The target is an exported protein from Betaproteobacteria, possibly a single domain of it.

Target sequence: MRRRFRTAAAVWAAGLSAAAAEPLPQLDLPRTTLTLNGQAAEVQMAADETSQQIGLMYRRRMPANEGMLFVFDQTAVQCLWMRHTPLPLTAAFIREDGRIASLHDMVPYSTRIHCSPEPVRYALEMNRGWFAGHGIGVGHLVRGLPVFR

Starting minibinder, 75 residues: MDKKELRELLKELKELIDEKDIEGVKEMIKEIEETNKDNFFVKFNSSEMFMKVLDENEKGLEDVADAVEVILKVL

The site consists mostly of loops, where target V77, C79, L80, W81 and I113 form a hydrophobic surface bordered by target R83 and R112. The starting binder meets it mainly with helices 3 and 4. All structures and binding changes here come from computational prediction, not laboratory measurement.

Each mutant is made from, and compared with, the best design so far, called the parent sequence. Residues belong to the binder unless marked as the target's.

## Mutant 1: I32V, N39D, M49A

M49 in helix 3 lies against target C79, L80, W81 and I113. Loop residue N39 grazes target Q74, and I32 in helix 2 has no stable contact. In the prediction, these substitutions appear to compromise binding, and they are dropped. No reliable pose emerges. Losing methionine's reach across the hydrophobic surface is a plausible cause, though it is not isolated.

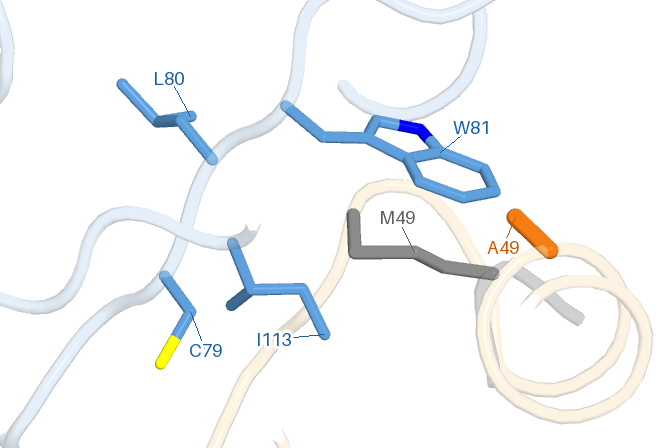
M49A beside target C79, L80, W81 and I113, with the old side chain gray, the new one orange and target residues blue. In every panel, a dashed line is a polar contact in that particular model; the text follows the consensus of the predictions, so the two can differ.

## Mutant 2: D38E, K43T, D63Y

Loop residue K43 forms a salt bridge with target D73, while D38 has no lasting contact. D63 in helix 4 pairs with target R112 and touches target I113. The set is predicted to be strongly beneficial and becomes the parent sequence. The pose shifts: T43 meets target A76, Y63 rests on target R112 and I113, and N57 hydrogen-bonds to target T111. An aromatic ring may cover this partly hydrophobic edge better than a carboxylate.

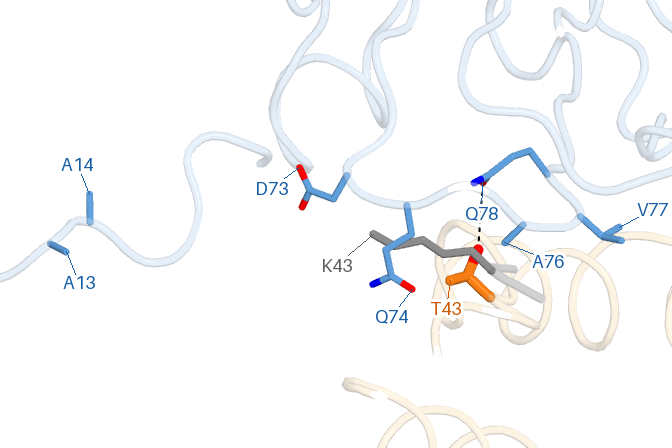
K43T with target D73, Q74, A76, V77 and Q78.

## Mutant 3: G24A, T43P, Y63D

T43 contacts target A76, and Y63 contacts target R112 and I113; G24 in helix 2 is outside the interface. Of the two designs, the better predicted binder is by far the parent sequence, which stays. P43 touches target C79, and D63 regains its salt bridge with target R112. That bridge may not replace the ring's packing, and proline may also distort the loop.

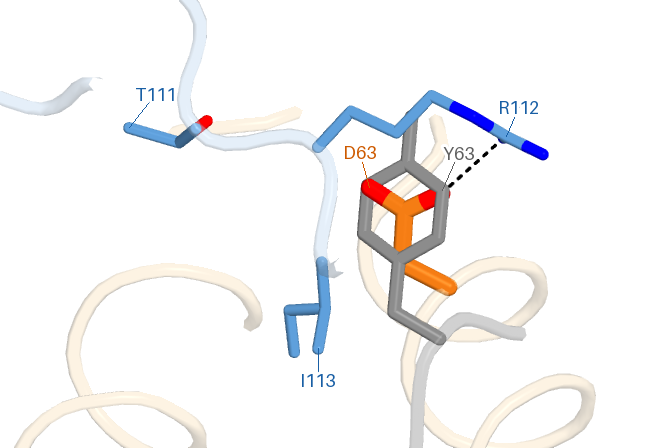
Y63D with target T111, R112 and I113.

## Mutant 4: S46D, E56S

In helix 3, S46 has no stable contact, and E56 pairs with target R83. As modelled, the pair appears to compromise binding severely and is discarded. The binder cannot be placed with confidence. A new charge near the interface or a shortened side chain at 56 could be responsible.

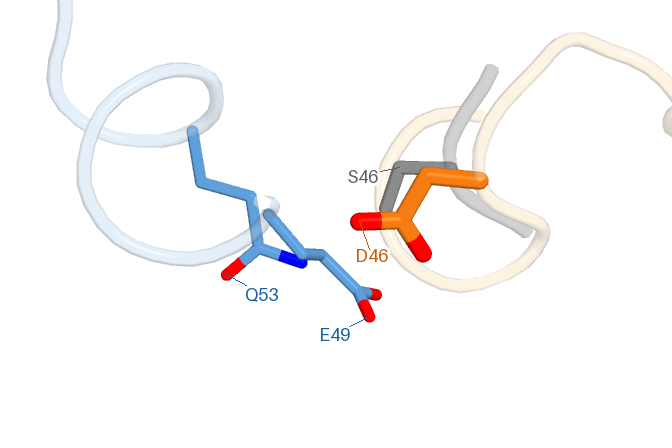
S46D, overlaid on the parent pose, with target E49 and Q53.

## Mutant 5: K52N, Y63K

K52 in helix 3 lies against target W81 and R83, close to the arginine's like charge, while Y63 covers target R112 and I113. The substitutions are predicted to be detrimental and are not kept. N52 hydrogen-bonds to target R83 and K63 to target T111, but E56 loses its salt bridge. Lysine beside target R112, in place of a ring, may outweigh any relief at 52.

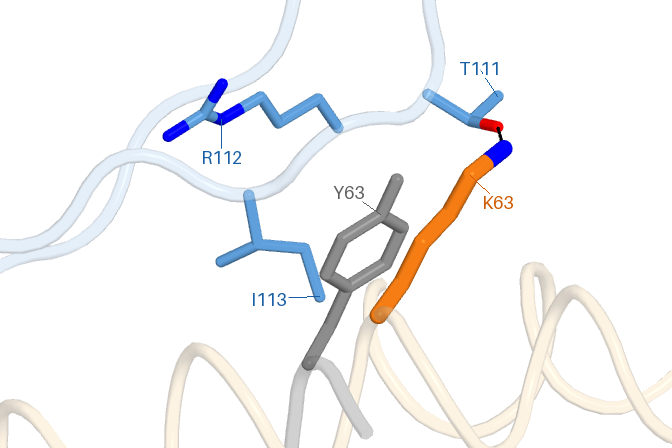
Y63K with target T111, R112 and I113.

## Mutant 6: S47M, K52I

S47 in helix 3 makes no consistent contact, and K52 still sits against target W81 and R83. The better predicted binder is the mutant, which becomes the parent sequence. I52 keeps both contacts without the positive charge, a likely advantage, while M47 remains uninvolved. Elsewhere, D66 pairs with target R112, A67 meets target I113 and V70 moves to target C115, although V53 and Y63 leave target I113.

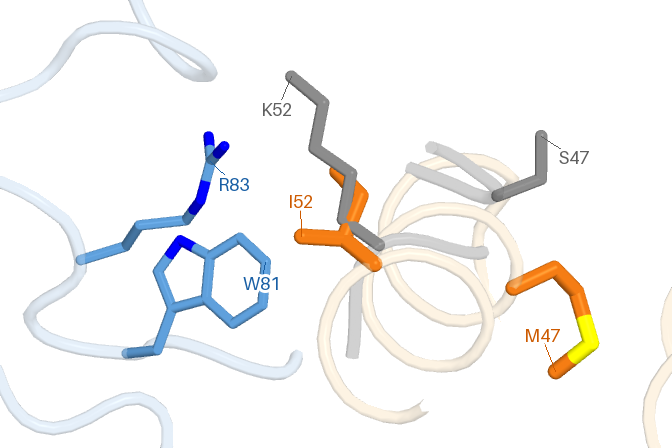
K52I and S47M with target W81 and R83.

## Mutant 7: E33H, N39K, V74I

V74 in helix 4 touches target V77, P117 and P119; neither E33 in helix 2 nor N39 has a steady partner. The substitutions appear neutral in the prediction, so the parent sequence stays. I74 retains only target P119, and K39 brushes target Q74. Extra bulk at 74 seems to add nothing.

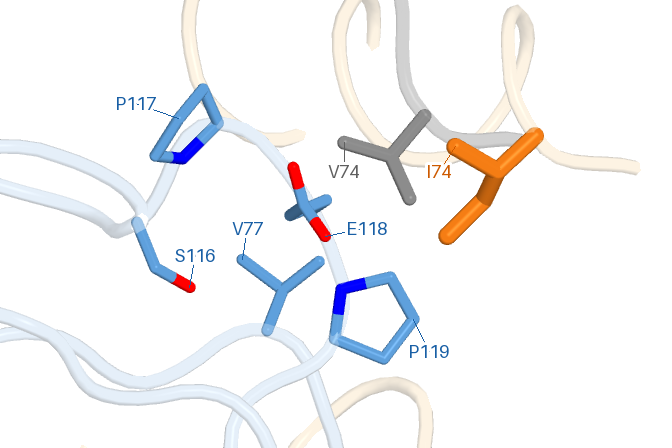
V74I with target V77, P117 and P119.

## Mutant 8: N45L, A67S

N45 in helix 3 hydrogen-bonds to target Q53, and A67 in helix 4 rests on target I113. The pair is predicted to be highly detrimental and is dropped. With no dependable pose, the cause is uncertain. Leucine cannot make the side-chain hydrogen bond, and a serine hydroxyl may sit poorly against isoleucine.

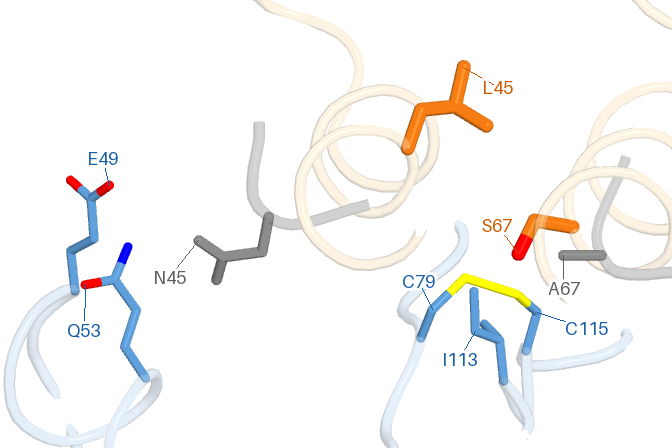
A67S and N45L, overlaid on the parent pose, with target Q53, C79, I113 and C115.

## Mutant 9: E48K, N57S

E48 in helix 3 grazes target Q53, and loop residue N57 hydrogen-bonds to target T111. Of the two designs, the mutant is expected to bind better, and both substitutions carry forward. K48 forms a salt bridge with target E49, while S57 only skims target T111. The complementary charge probably more than offsets the lost hydrogen bond.

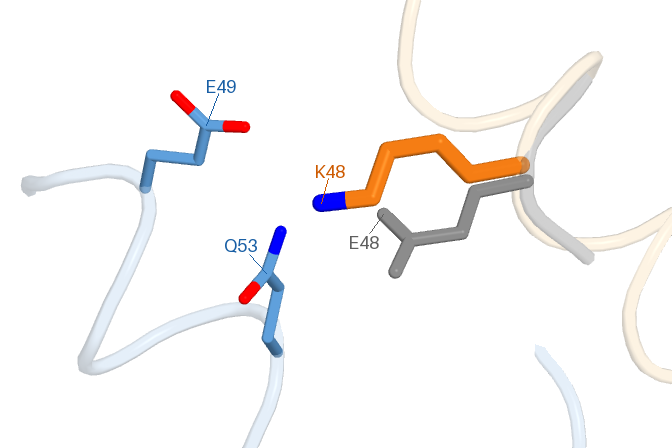
E48K with target E49 and Q53.

## Mutant 10: F41Y, E56I

Loop residue F41 shares a backbone hydrogen bond with target V77, and E56 pairs with target R83. Computed binding appears about unchanged, and neither substitution is kept. Y41 has only marginal contact with target V77, while I56 lies against target R83 and T111. The salt bridge seems dispensable when packing replaces it.

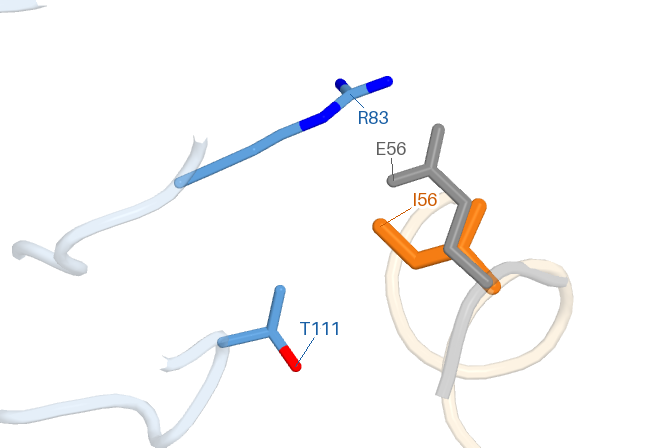
E56I with target R83 and T111.

## Mutant 11: E56W, Y63K

E56 pairs with target R83, and Y63 now leans on target T111 and R112. Relative to the parent sequence, the pair is predicted to be very detrimental and is discarded. No trustworthy pose results. Both mutants carrying Y63K fare poorly, which suggests that lysine is unsuitable here, although tryptophan's bulk may contribute.

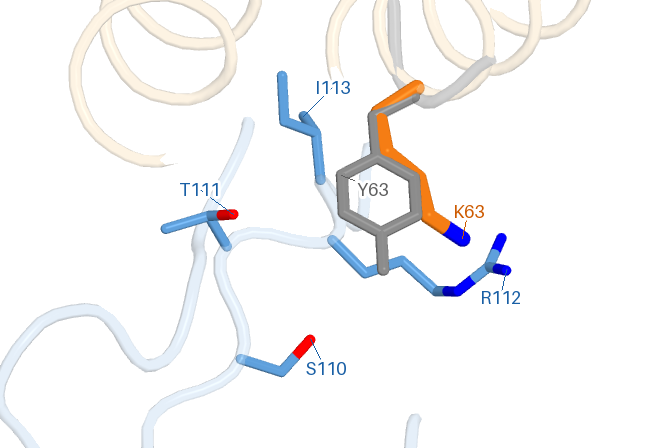
Y63K, overlaid on the parent pose, with target S110, T111, R112 and I113.

## Mutant 12: F41Y, N45E

F41 bonds to the backbone of target V77, and N45 to target Q53. Neither design is predicted to be the better binder, so the parent sequence remains. Y41 again just brushes target V77, and E45 approaches the like charge of target E49. The hydrogen bond at 45 therefore seems inessential, which shifts suspicion in mutant 8 toward A67S or the leucine itself.

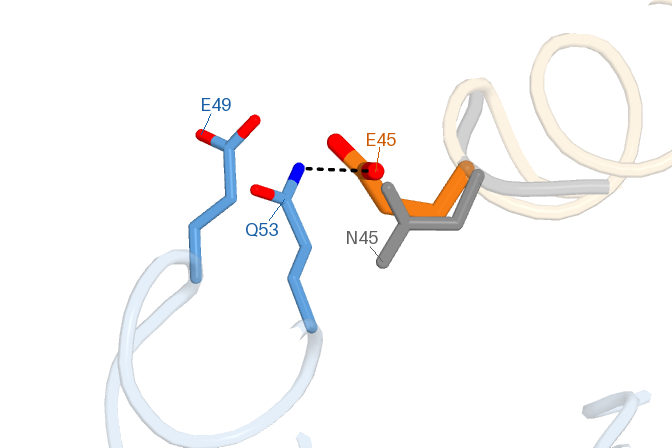
N45E with target E49 and Q53.

## Mutant 13: K48Q, V53L, V74E

K48 pairs with target E49, V53 in helix 3 touches target T111, and V74 contacts target V77, P117, E118 and P119. The set appears to weaken predicted binding greatly and is dropped. Q48 hydrogen-bonds to target Q53, L53 reaches target W81 and I113, and E74 keeps only target E118 and P119. F41 loses its backbone bond. The missing salt bridge and an acid beside target E118 are both plausible causes.

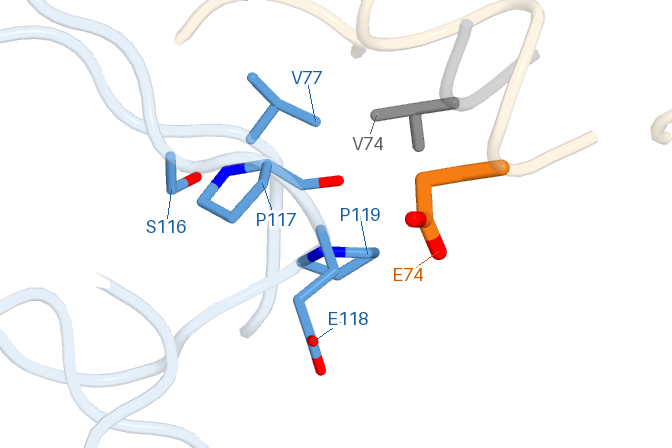
V74E with target V77, P117, E118 and P119.

## Mutant 14: I52V, D66N, A67K

I52 contacts target W81 and R83; in helix 4, D66 pairs with target R112 and A67 touches target I113. The substitutions are predicted to be strongly detrimental and are not kept. The binder adopts a different pose, with V52 on target I113, N66 bonded to target Q74 and K67 paired with target E49. Lysine probably cannot fit where alanine sits, and losing the charge at 66 may add to the displacement.

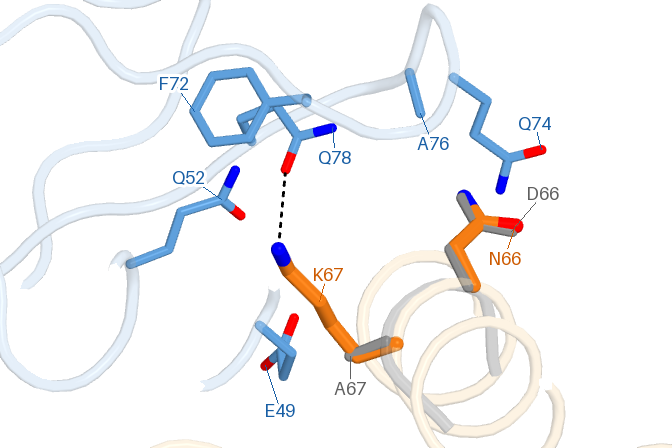
A67K and D66N, with the parent binder overlaid on the new pose, near target E49, Q74 and Q78.

## Mutant 15: V25A, F40V, S46A

Loop residue F40 skims target Q74, T75 and A76, S46 grazes target C79, and V25 in helix 2 has no stable contact. The better predicted binder is the mutant, which becomes the parent sequence. V40 settles against target Q74, while A46 still touches target C79 lightly. T43 gains a backbone hydrogen bond with target V77 and contact with target Q78, and V53 reaches target W81. Smaller side chains may let the loop sit closer.

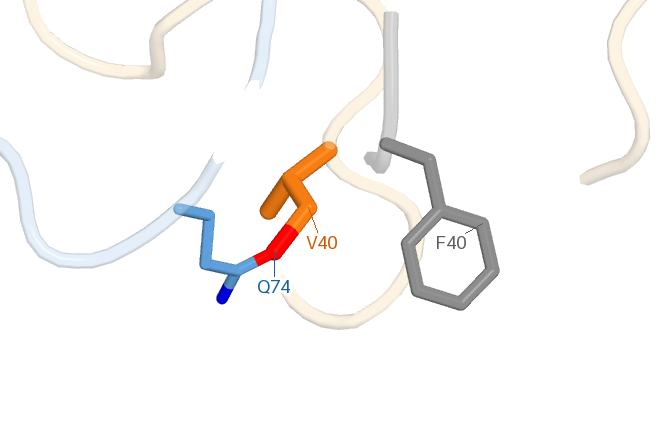
F40V with target Q74.

## Mutant 16: L10F, F44N

L10 in helix 1 lies outside the interface, and F44 in helix 3 brushes target E49. The pair appears to boost predicted binding and is kept. Neither new residue contacts the target consistently, so the contacts do not explain the gain.

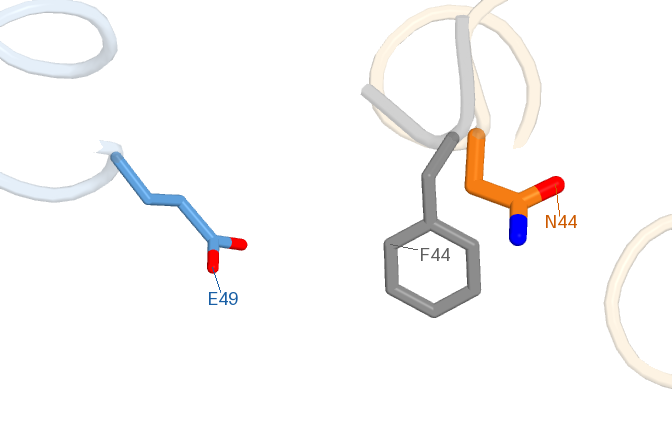
F44N with target E49.

## The resulting design

Mutant 16 is the best overall, with a confidently modelled interface and far better predicted binding than the start. It carries L10F, V25A, D38E, F40V, K43T, F44N, S46A, S47M, E48K, K52I, N57S and D63Y.

Final sequence: MDKKELRELFKELKELIDEKDIEGAKEMIKEIEETNKENVFVTNNAMKMFMIVLDESEKGLEYVADAVEVILKVL

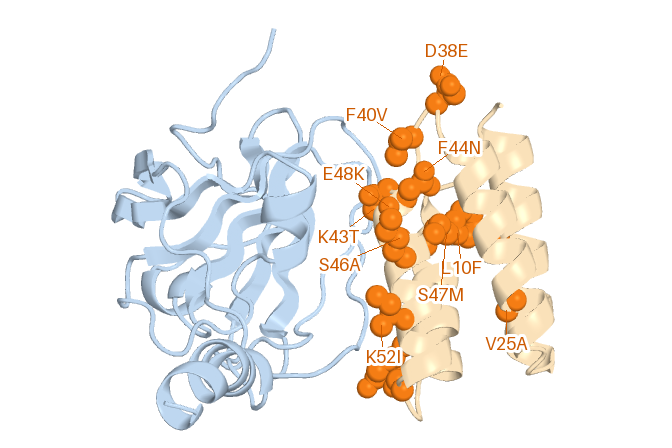
The whole final complex, with the target pale blue, the binder pale orange and side chains that differ from the start as orange spheres.

Because substitutions come in groups, individual preferences remain inferences. The predictions favor a hydrophobic centre, with M49, F50, I52, V53 and a small A67 covering target C79, L80, W81 and I113. V70 extends it to target C115, and V74 to target V77, P117 and P119. Compact residues at 40 and 46 accompany backbone hydrogen bonds from F41 and T43 to target V77.

At the rim, the predictions favor an aromatic residue at 63 against target T111 and R112, and a positive charge at 48 facing target E49. E62 and D66 pair with target R112, and either glutamate or isoleucine at 56 can meet target R83. They disfavor combinations that shorten M49, put proline at 43, place serine or tryptophan at 56, introduce charge at 46, 63 or 74, or set a polar or long side chain at 67.